# Designing a minibinder against a double zinc ribbon protein

A tryptophan projected from the first helix of the target, a double zinc ribbon domain-containing protein from Gammaproteobacteria, and all three helices of a 69-residue minibinder gathered around it. Every structure and binding outcome described here was computed, and none was measured.

Target sequence: MTAEKVARLSAHVWRWIDQAASIALPGQCAFCMGETPAGQAWCDACFAALPWNRVACRRCAEPLARPAALCGHCLRAAPAFDVTRAPLRYEDAAQMLLQRFKFAAQPRAGTLLASLFIAAMPVTPLPDALIAVPTHPQRRRERGFDHGAWLSRELSRRLGVPLLHAWRERDTPTQRGLTRQARRGNVRGAFRVAPGLPARVALVDDVMTTGSTLSALAESCRGSGAQQVEAWAMARTPRGV

Starting binder: MSKQEKAFKKLFEQAKEEINEYLRKYGPELSKELREEIKKFKKEAQKYKHDIFEFIDLLKIFHWNIESL

The predicted pose of the binder on its target:
């Protein structure tokens, strides 16, 4: 009964969003404000000019100077996730869009990021479920807007893939081990997930920097039944080399 | 007023009417948390009645907050 009343209000709000979007920027590129075909958020020139991460490590999406299957880090110490989908490098227009999404809390920037991610997706089977990397509590509290969870739900809705939850392990009797591991830069055991995960999951974050957070979450997912774990990020920050 | 401004004003007033009717119809049965989210939305919406882009972001945040209850 209460869920039905929320669903009724939610449907009104969705319709208002659709109507407002149609009024605001019909047929305009989100980057240059030039004309676009109806229903397309970018012009072809701006889309082509985006910092696409085409030459990258298959495992962690580290940008590479020349083609190779894996970067040096993944050859030495493979993360717990199997592949990474990070279609953009964290620079130029992608960096600006992510900054608007993360720090200005602009859902419109998140909508555009999700559209770019989906537009760049290869034709491959979808995972059985998505799992959001839990957003740090401080950031969520500052705006009441959990941008990582929002992005994961947007992708879940658009792709028709169920969204499952993960939690950070804090303030529990086992937190002593995590504190020592965090002090040494080891985040192993930092996350909990529900038991009995489906075989194929994708872990969603906005930006991948080193992959250590996603690797820790991937370890937890494998411990709960996942056999294939993908990392999904809107953008990849190079390690510096 | 521009065509965009007229359309937005119409949408803003429509949304206001619809949320007030929702409250009239279901208000006594709503949780305290949901009523508080609606009150917050109505207050914030007035700040953006002339800024359609900020209003879109407010709507998306509101949608997120009610779905998270």
């Amino acid at each position: 009964m209460t869920a039905e009343k929320v669903a009724r209000l939610s449907a009104h709000v969705w319709r208002w969003i659709d109507q407002a979007a149609s009024i605001a920027l019909p047929g305009q590129c989100a980057f240059c404000m030039g004309e676009t075909p109806a229903g397309q958020a970018w012009c072809d020139a701006c889309f082509a000019a985006l910092p696409w991460n085409r030459v990258a490590c298959r495992r962690c999406a580290e940008p590479l100077a020349r083609p190779a299957a894996l970067c040096g880090h993944c050859l030495r110490a493979a993360p717990a996730f199997d592949v990474t989908r990070a279609p953009l490098r964290y620079e130029d227009a992608a960096q600006m869009l992510l900054q608007r999404f993360k720090f200005a809390a602009q859902p419109r920037a998140g909508t555009l990021l999700a559209s770019l991610f989906i537009a760049a997706m290869p034709v491959t089977p979808l995972p059985d479920a998505l799992i959001a990397v839990p957003t740090h509590p401080q950031r969520r509290r500052e705006r009441g807007f959990d941008h990582g969870a929002w992005l994961s739900r947007e992708l879940s809705r658009r792709l028709g893939v169920p969204l499952l939850h993960a939690w950070r392990e804090r303030d529990t009797p086992t937190q002593r081990g995590l504190t020592r591991q965090a002090r040494r830069g080891n985040v192993r055991g930092a996350f909990r997930v529900a038991p009995g995960l489906p075989a194929r999951v994708a872990l969603v974050d906005d930006v991948m920097t080193t992959g250590s957070t996603l690797s820790a979450l991937a370890e937890s997912c494998r411990g709960s039944g996942a056999q294939q774990v993908e990392a999904w990020a809107m953008a990849r920050t190079p390690r510096g080399v | 007023m521009s065509k965009q401004e007229k359309a937005f004003k119409k949408l803003f007033e429509q949304a206001k009417e619809e949320i007030n009717e929702y409250l009239r119809k279901y208000g006594p049965e709503l949780s305290k948390e949901l009523r508080e989210e609606i009150k917050k939305f109505k207050k914030e919406a007035q700040k953006y009645k002339h800024d359609i882009f900020e209003f879109i972001d407010l709507l998306k945040i509101f949608h997120w907050n009610i779905e998270s209850l």

That tryptophan was the target's Trp16. Binder helix 1 ran along the target from Ile23 to Lys5, helix 2 made limited contact, and helix 3 bridged the same target helix and the regions around Pro107 and Trp150. Each candidate carried mutations in the binder and was compared with the reference, the best design up to that point.

## Candidate 1

Ile19→Val, Phe53→Leu and Trp64→Phe were together predicted to improve binding. Val19 rested against the target's Trp16, which isoleucine had only grazed. In helix 3, Leu53 kept the target's Arg108 but gave up Ala24 and Leu25, while Phe64 kept Ala149, Trp150 and Arg153 but left Asp146. Smaller hydrophobic groups may have fitted more comfortably, although no single mutation could be credited. This candidate became the reference.

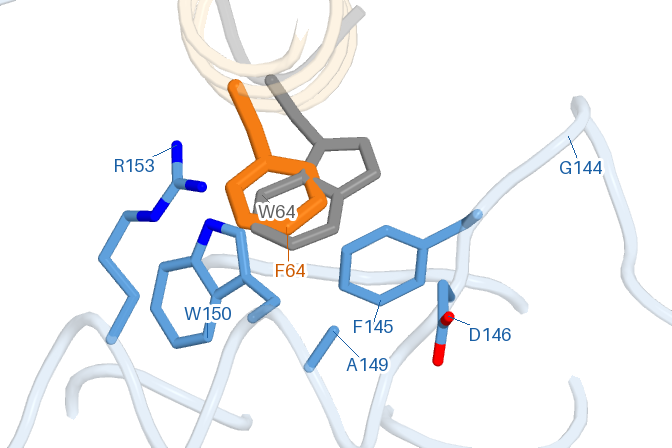
Trp64→Phe beside target Ala149, Trp150 and Arg153, with the old side chain gray, the new one orange and target residues blue. Dashes in these pictures mark polar contacts in a single prediction; the text goes by what most predictions agree on, which may be fewer bonds.

## Candidate 2

With Ala7→Val, Phe8→Leu and Lys60→Glu, predicted affinity fell. Glu60, in helix 3, reached the target's Trp150 but lacked lysine's hydrogen bond to Thr111. Val7 still met the target's Ile23 and Leu8 remained peripheral, yet binder Gln4 and Leu11 no longer lay against that isoleucine. Helix 1 may have been nudged outward. The reference stood.

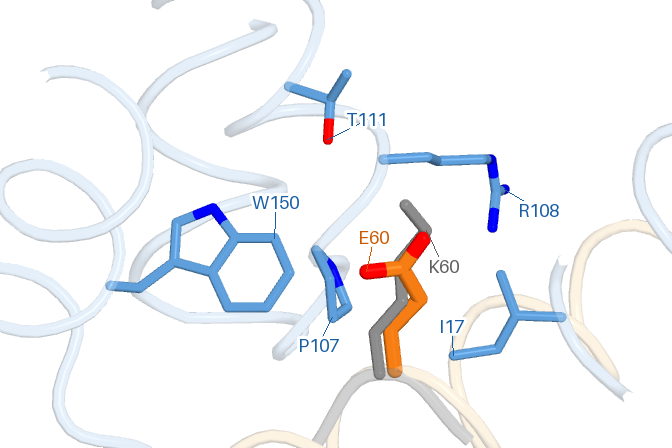
Lys60→Glu with target Ile17, Pro107, Thr111 and Trp150.

## Candidate 3

Ala15→Arg and Leu34→Met were predicted to destabilize the complex severely. Met34, in helix 2, settled against the target's Val6. Arg15 in helix 1 still touched the target's Trp16, but binder Phe41 lost that ring and binder Glu18 lost its hydrogen bond to the target's His12. A long side chain in place of alanine may have crowded this junction. Both mutations were dropped.

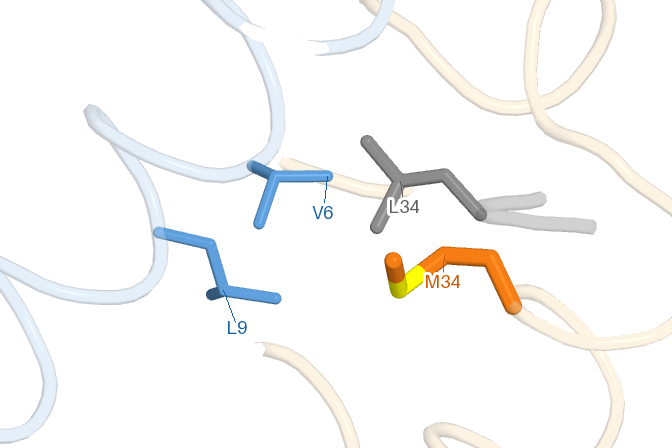
Leu34→Met near target Val6 and Leu9.

## Candidate 4

Phe8→Arg, Ile61→Leu and Glu67→Arg were predicted to impair binding greatly, and the binder could not be placed reliably. In the reference, Ile61 had contacted the target's Pro107, Arg143 and Phe145, and Glu67 had hydrogen-bonded to Ser10. Extra positive charge might have suited this arginine-rich target poorly, but no new contacts could be trusted. The reference was retained.

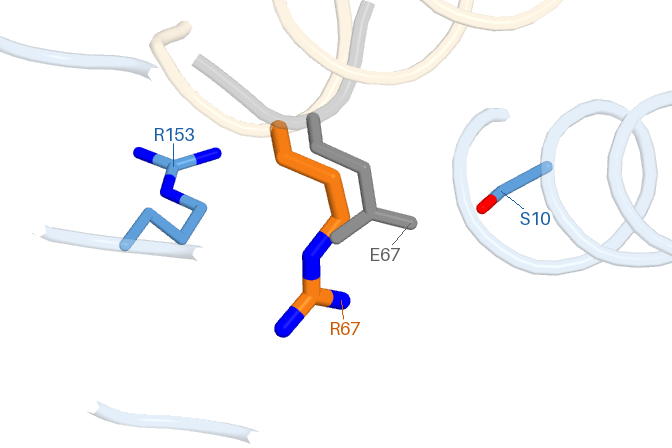
Glu67→Arg, overlaid on the earlier pose, near target Ser10 and Arg153.

## Candidate 5

The candidate bearing Lys60→Arg and Ile61→Val was predicted to bind more weakly. Arg60 stayed against the target's Ile17 and Pro107 without bonding to Thr111. The shorter Val61 kept only the target's Pro107, losing Arg143 and Phe145. Although both changes were conservative, they apparently thinned the contacts of helix 3, and neither was kept.

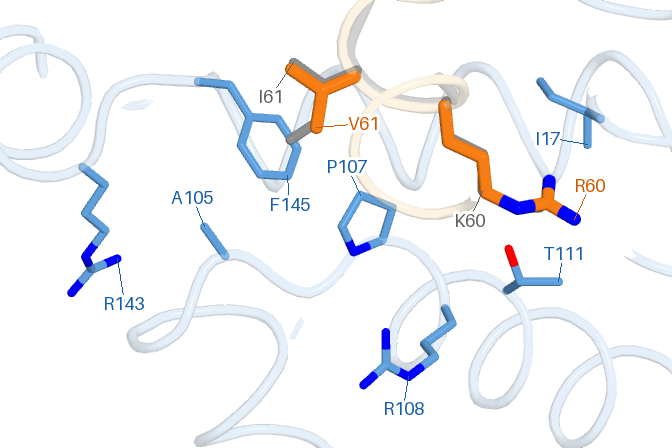
Lys60→Arg and Ile61→Val with target Pro107, Thr111, Arg143 and Phe145.

## Candidate 6

Predicted affinity fell with Ile52→Val, Lys60→Glu and Glu67→Asp, all in helix 3. Val52 no longer reached the target's Ile23, and Glu60 again missed Thr111. Asp67 preserved the hydrogen bond to the target's Ser10 and added a salt bridge to Arg153, which apparently did not offset the losses. The reference was unchanged.

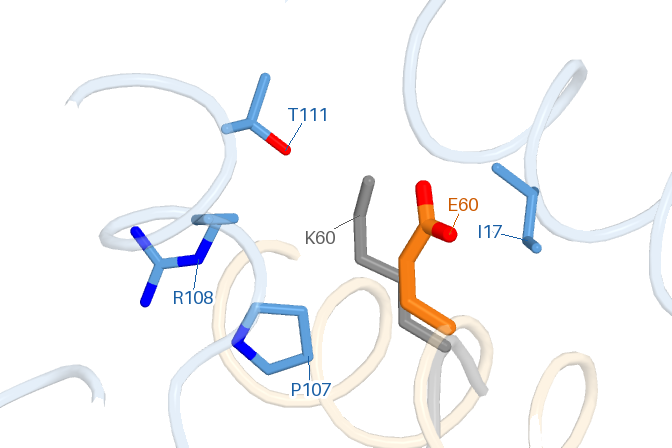
Lys60→Glu with target Ile17, Pro107 and Thr111.

## Candidate 7

Gln4→Phe, Leu11→Met and Phe41→Leu were predicted to impair binding. In helix 1, Phe4 could not reproduce glutamine's hydrogen bond to the backbone of the target's Ile23, and Met11 kept Trp16 and Gln19 but lost Ala20 and Ile23. Leu41, in helix 2, fell away from the target's Trp16. These losses probably outweighed a few contacts gained by helix 3, and the candidate was discarded.

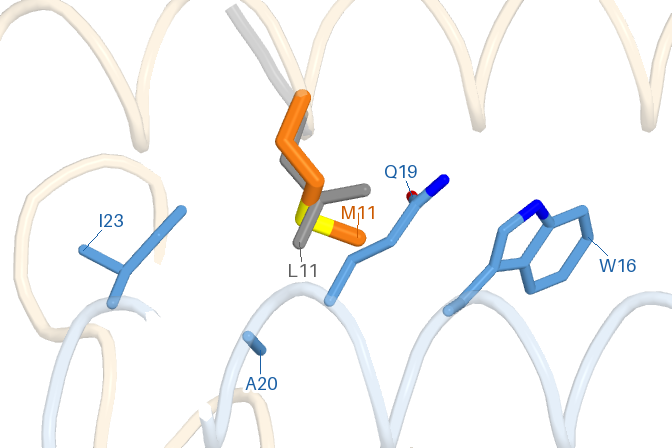
Leu11→Met with target Trp16, Gln19, Ala20 and Ile23.

## Candidate 8

Glu18→Ile, Leu34→Met and Phe64→His left predicted affinity about the same. Ile18 exchanged hydrogen bonds to the target's His12 and Trp16, and a salt bridge to Arg15, for nonpolar contact with the two rings. Met34 reached the target's Met1 and Val6, while His64 kept phenylalanine's partners and added a hydrogen bond to Arg153. Gains and losses may have cancelled, so the reference remained.

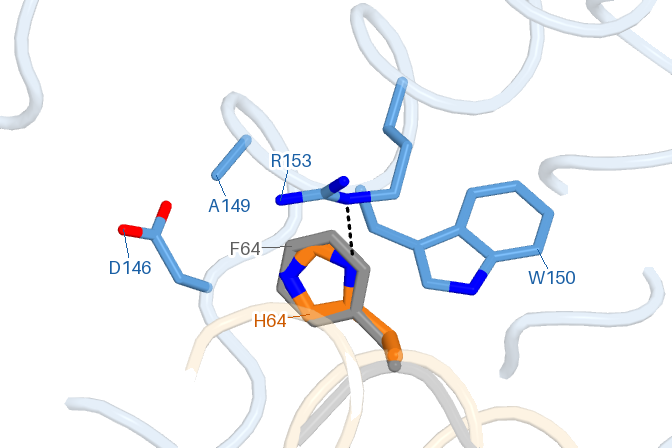
Phe64→His with target Ala149, Trp150 and Arg153.

## Candidate 9

Ala7→Glu and His63→Tyr were predicted to destabilize the complex. Glu7 put a charge against the target's nonpolar Ile23. Tyr63, in helix 3, covered the target's Ser10, Val13 and Trp14 as histidine had, but lost the hydrogen bond to Ser10. Either change could have been costly, and neither was carried forward.

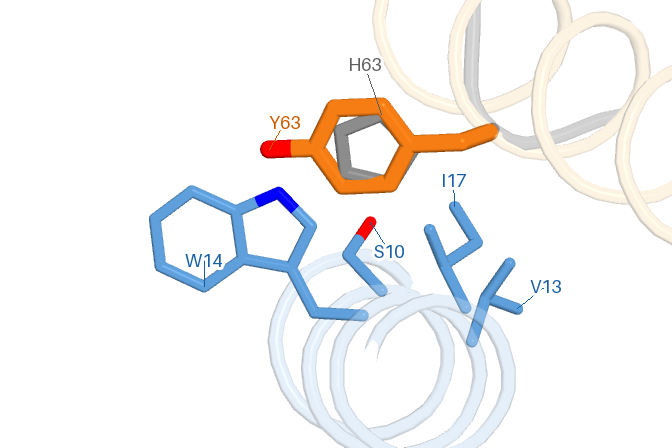
His63→Tyr with target Ser10, Val13 and Trp14.

## Candidate 10

With Ala15→Ile, Glu29→Gln and His63→Leu, the binder was predicted to bind more weakly. Ile15, like arginine before it, coincided with binder Phe41 leaving the target's Trp16. Gln29, at the end of helix 1, traded a salt bridge with the target's Lys5 for a hydrogen bond. Leu63 could not hydrogen-bond to the target's Ser10, again suggesting that covering this patch was insufficient. The reference stood.

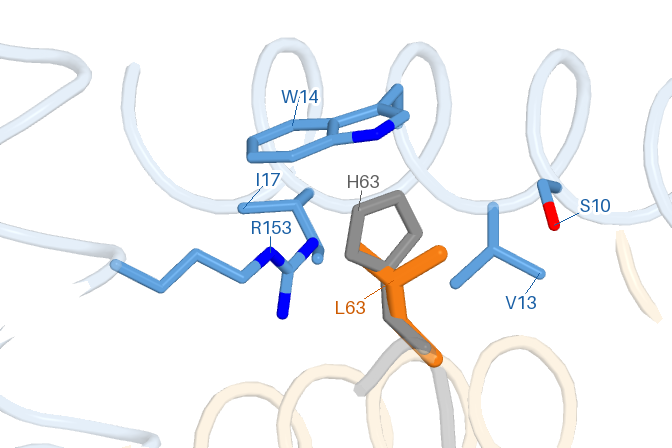
His63→Leu with target Ser10, Val13 and Trp14.

## Candidate 11

His63→Glu and Glu67→Ala were predicted to stabilize the complex. Glu63 preserved histidine's contacts, including the hydrogen bond to the target's Ser10, and added a hydrogen bond to Trp14 and a salt bridge to Arg153. Ala67 gave up its own bond to that serine. The carboxylate had effectively moved one helical turn, to where it seemed better matched with the surrounding donors, although the mutations were not tested separately. This candidate became the reference.

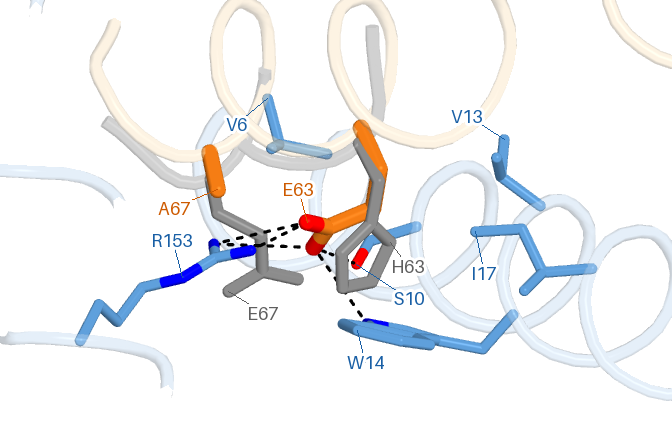
His63→Glu and Glu67→Ala with target Ser10, Trp14 and Arg153.

## Candidate 12

Predicted affinity fell steeply with Gln14→Tyr and Asp57→Glu. Position 14, in helix 1, hardly engaged the target in either form. Asp57, in helix 3, had held the target's Arg108 through both a salt bridge and a hydrogen bond to its backbone. Glu57 lost both and bonded to Thr111 instead, suggesting that one extra methylene misplaced the charge. Neither mutation was kept.

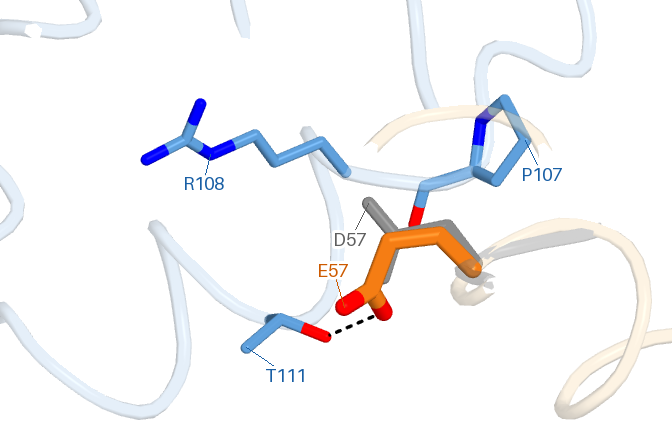
Asp57→Glu with target Pro107, Arg108 and Thr111, the old binder overlaid on the new pose.

## Candidate 13

Ala7→Glu and Phe64→Pro were predicted to impair binding severely, leaving no dependable model of the complex. Proline removed the ring that had lain against the target's Trp150 and, lacking a backbone NH, may have distorted helix 3. Glu7 had appeared earlier with a milder loss, which made proline the likelier cause. The candidate was discarded.

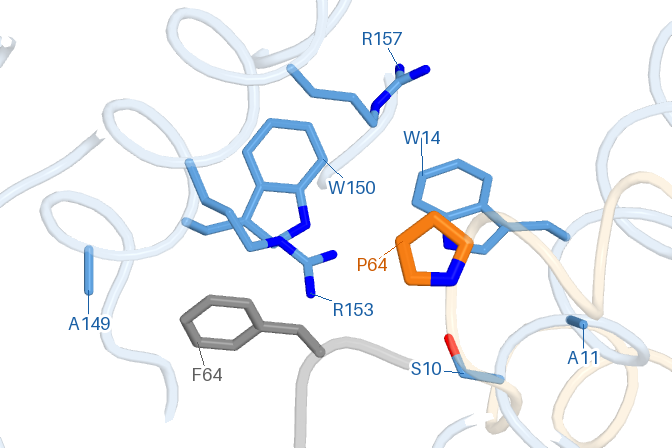
Phe64→Pro, overlaid on the earlier pose, near target Ala149, Trp150 and Arg153.

## Candidate 14

The combination of Leu53→Trp, Asp57→Ile and Ile66→Leu was predicted to bind far more weakly. Trp53 lay against the target's Ala24 and Leu25 rather than Arg108, Ile57 made no lasting contact, and Leu66 kept Leu9 but lost Ser10. Binder Lys60 and Ile61 also lost partners, as though helix 3 had loosened without its aspartate. The reference was retained.

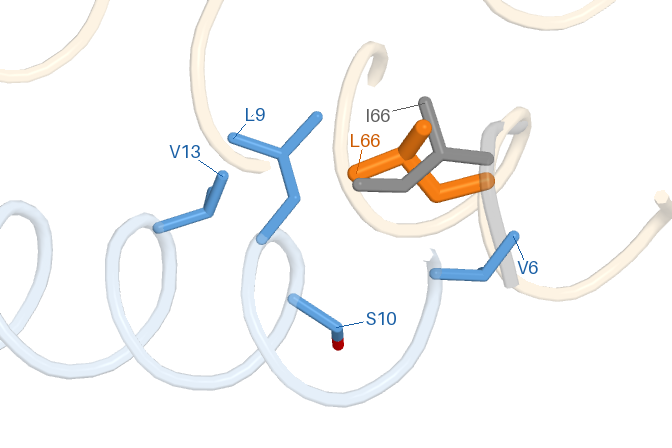
Ile66→Leu near target Leu9 and Ser10, the old binder overlaid on the new pose.

## Candidate 15

Ile52→Leu and Ile61→Phe were predicted to destabilize the complex greatly. Leu52 kept the target's Ala20, Ile23 and Ala24, while Phe61 kept Pro107 and Phe145 and added Ala105. Binder Asp57 lost the target's Gln106, but the contacts did not explain so large a decline. Both isoleucines were retained.

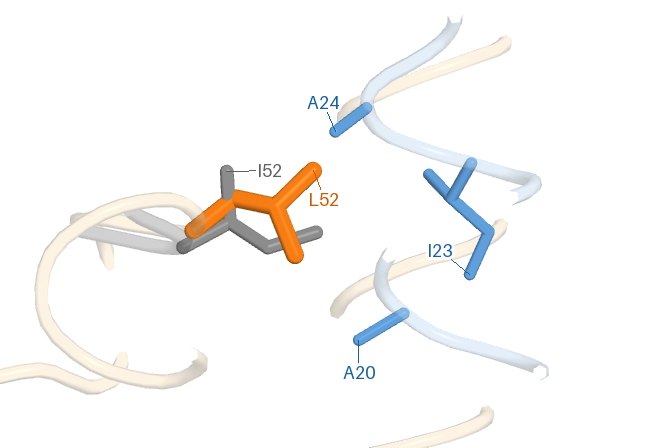
Ile52→Leu with target Ala20, Ile23 and Ala24.

## Candidate 16

Val19→Leu, Ile38→Val and Lys60→Glu produced no clear change in predicted affinity. Leu19 only brushed the target's Trp16, Val38 in helix 2 drew back from Leu9, and Glu60 again lacked the Thr111 bond. That such losses were tolerated cautioned against blaming Glu60 alone for the earlier declines. The reference stayed.

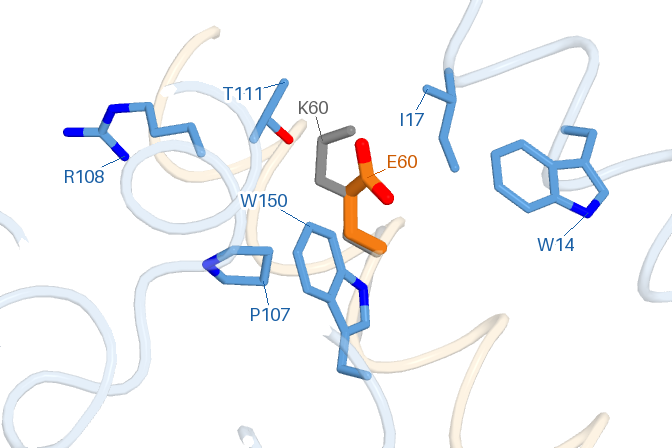
Lys60→Glu with target Ile17, Pro107 and Thr111.

## What the predictions favored

The best design was candidate 11, which carried Ile19→Val, Phe53→Leu, His63→Glu, Trp64→Phe and Glu67→Ala. It was predicted to bind far more tightly than the starting binder, with a confidently modelled interface.

Final binder: MSKQEKAFKKLFEQAKEEVNEYLRKYGPELSKELREEIKKFKKEAQKYKHDILEFIDLLKIFEFNIASL

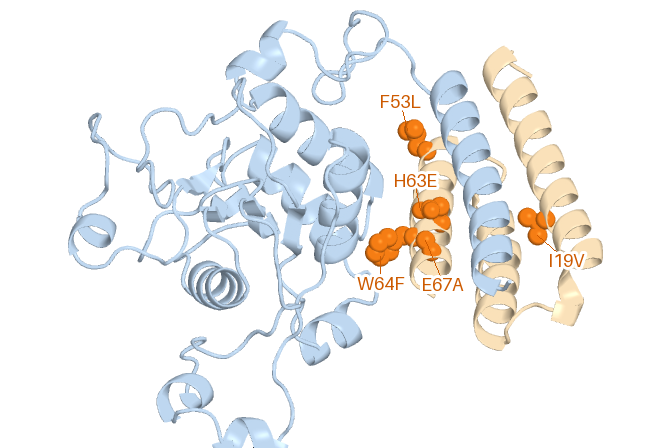
The final complex, with the target pale blue, the binder pale orange and side chains that differ from the start as orange spheres.

The predictions favored a close-fitting hydrophobic surface along the target's first helix. Binder Leu11, Ala15, Val19, Phe41 and Leu59 surrounded the target's Trp16, binder Ala7 and Ile52 met Ile23, and binder Phe62 and Ile66 covered Leu9. Further across the site, they favored isoleucine at binder position 61, against the target's Pro107 and Phe145, and a modest ring at 64, against Trp150.

They also favored precisely placed acids on helix 3: a short aspartate at 57 for the target's Arg108, and a glutamate at 63 for Ser10, Trp14 and Arg153. The polar contacts of binder Glu18 and Lys60 appeared more negotiable.

The changes to avoid, on these predictions, were larger residues at binder positions 7 and 15, replacement of Ile52, Asp57 or Ile61, tyrosine or leucine at 63, and proline within helix 3. Because mutations always came in groups, each of these preferences remained an inference.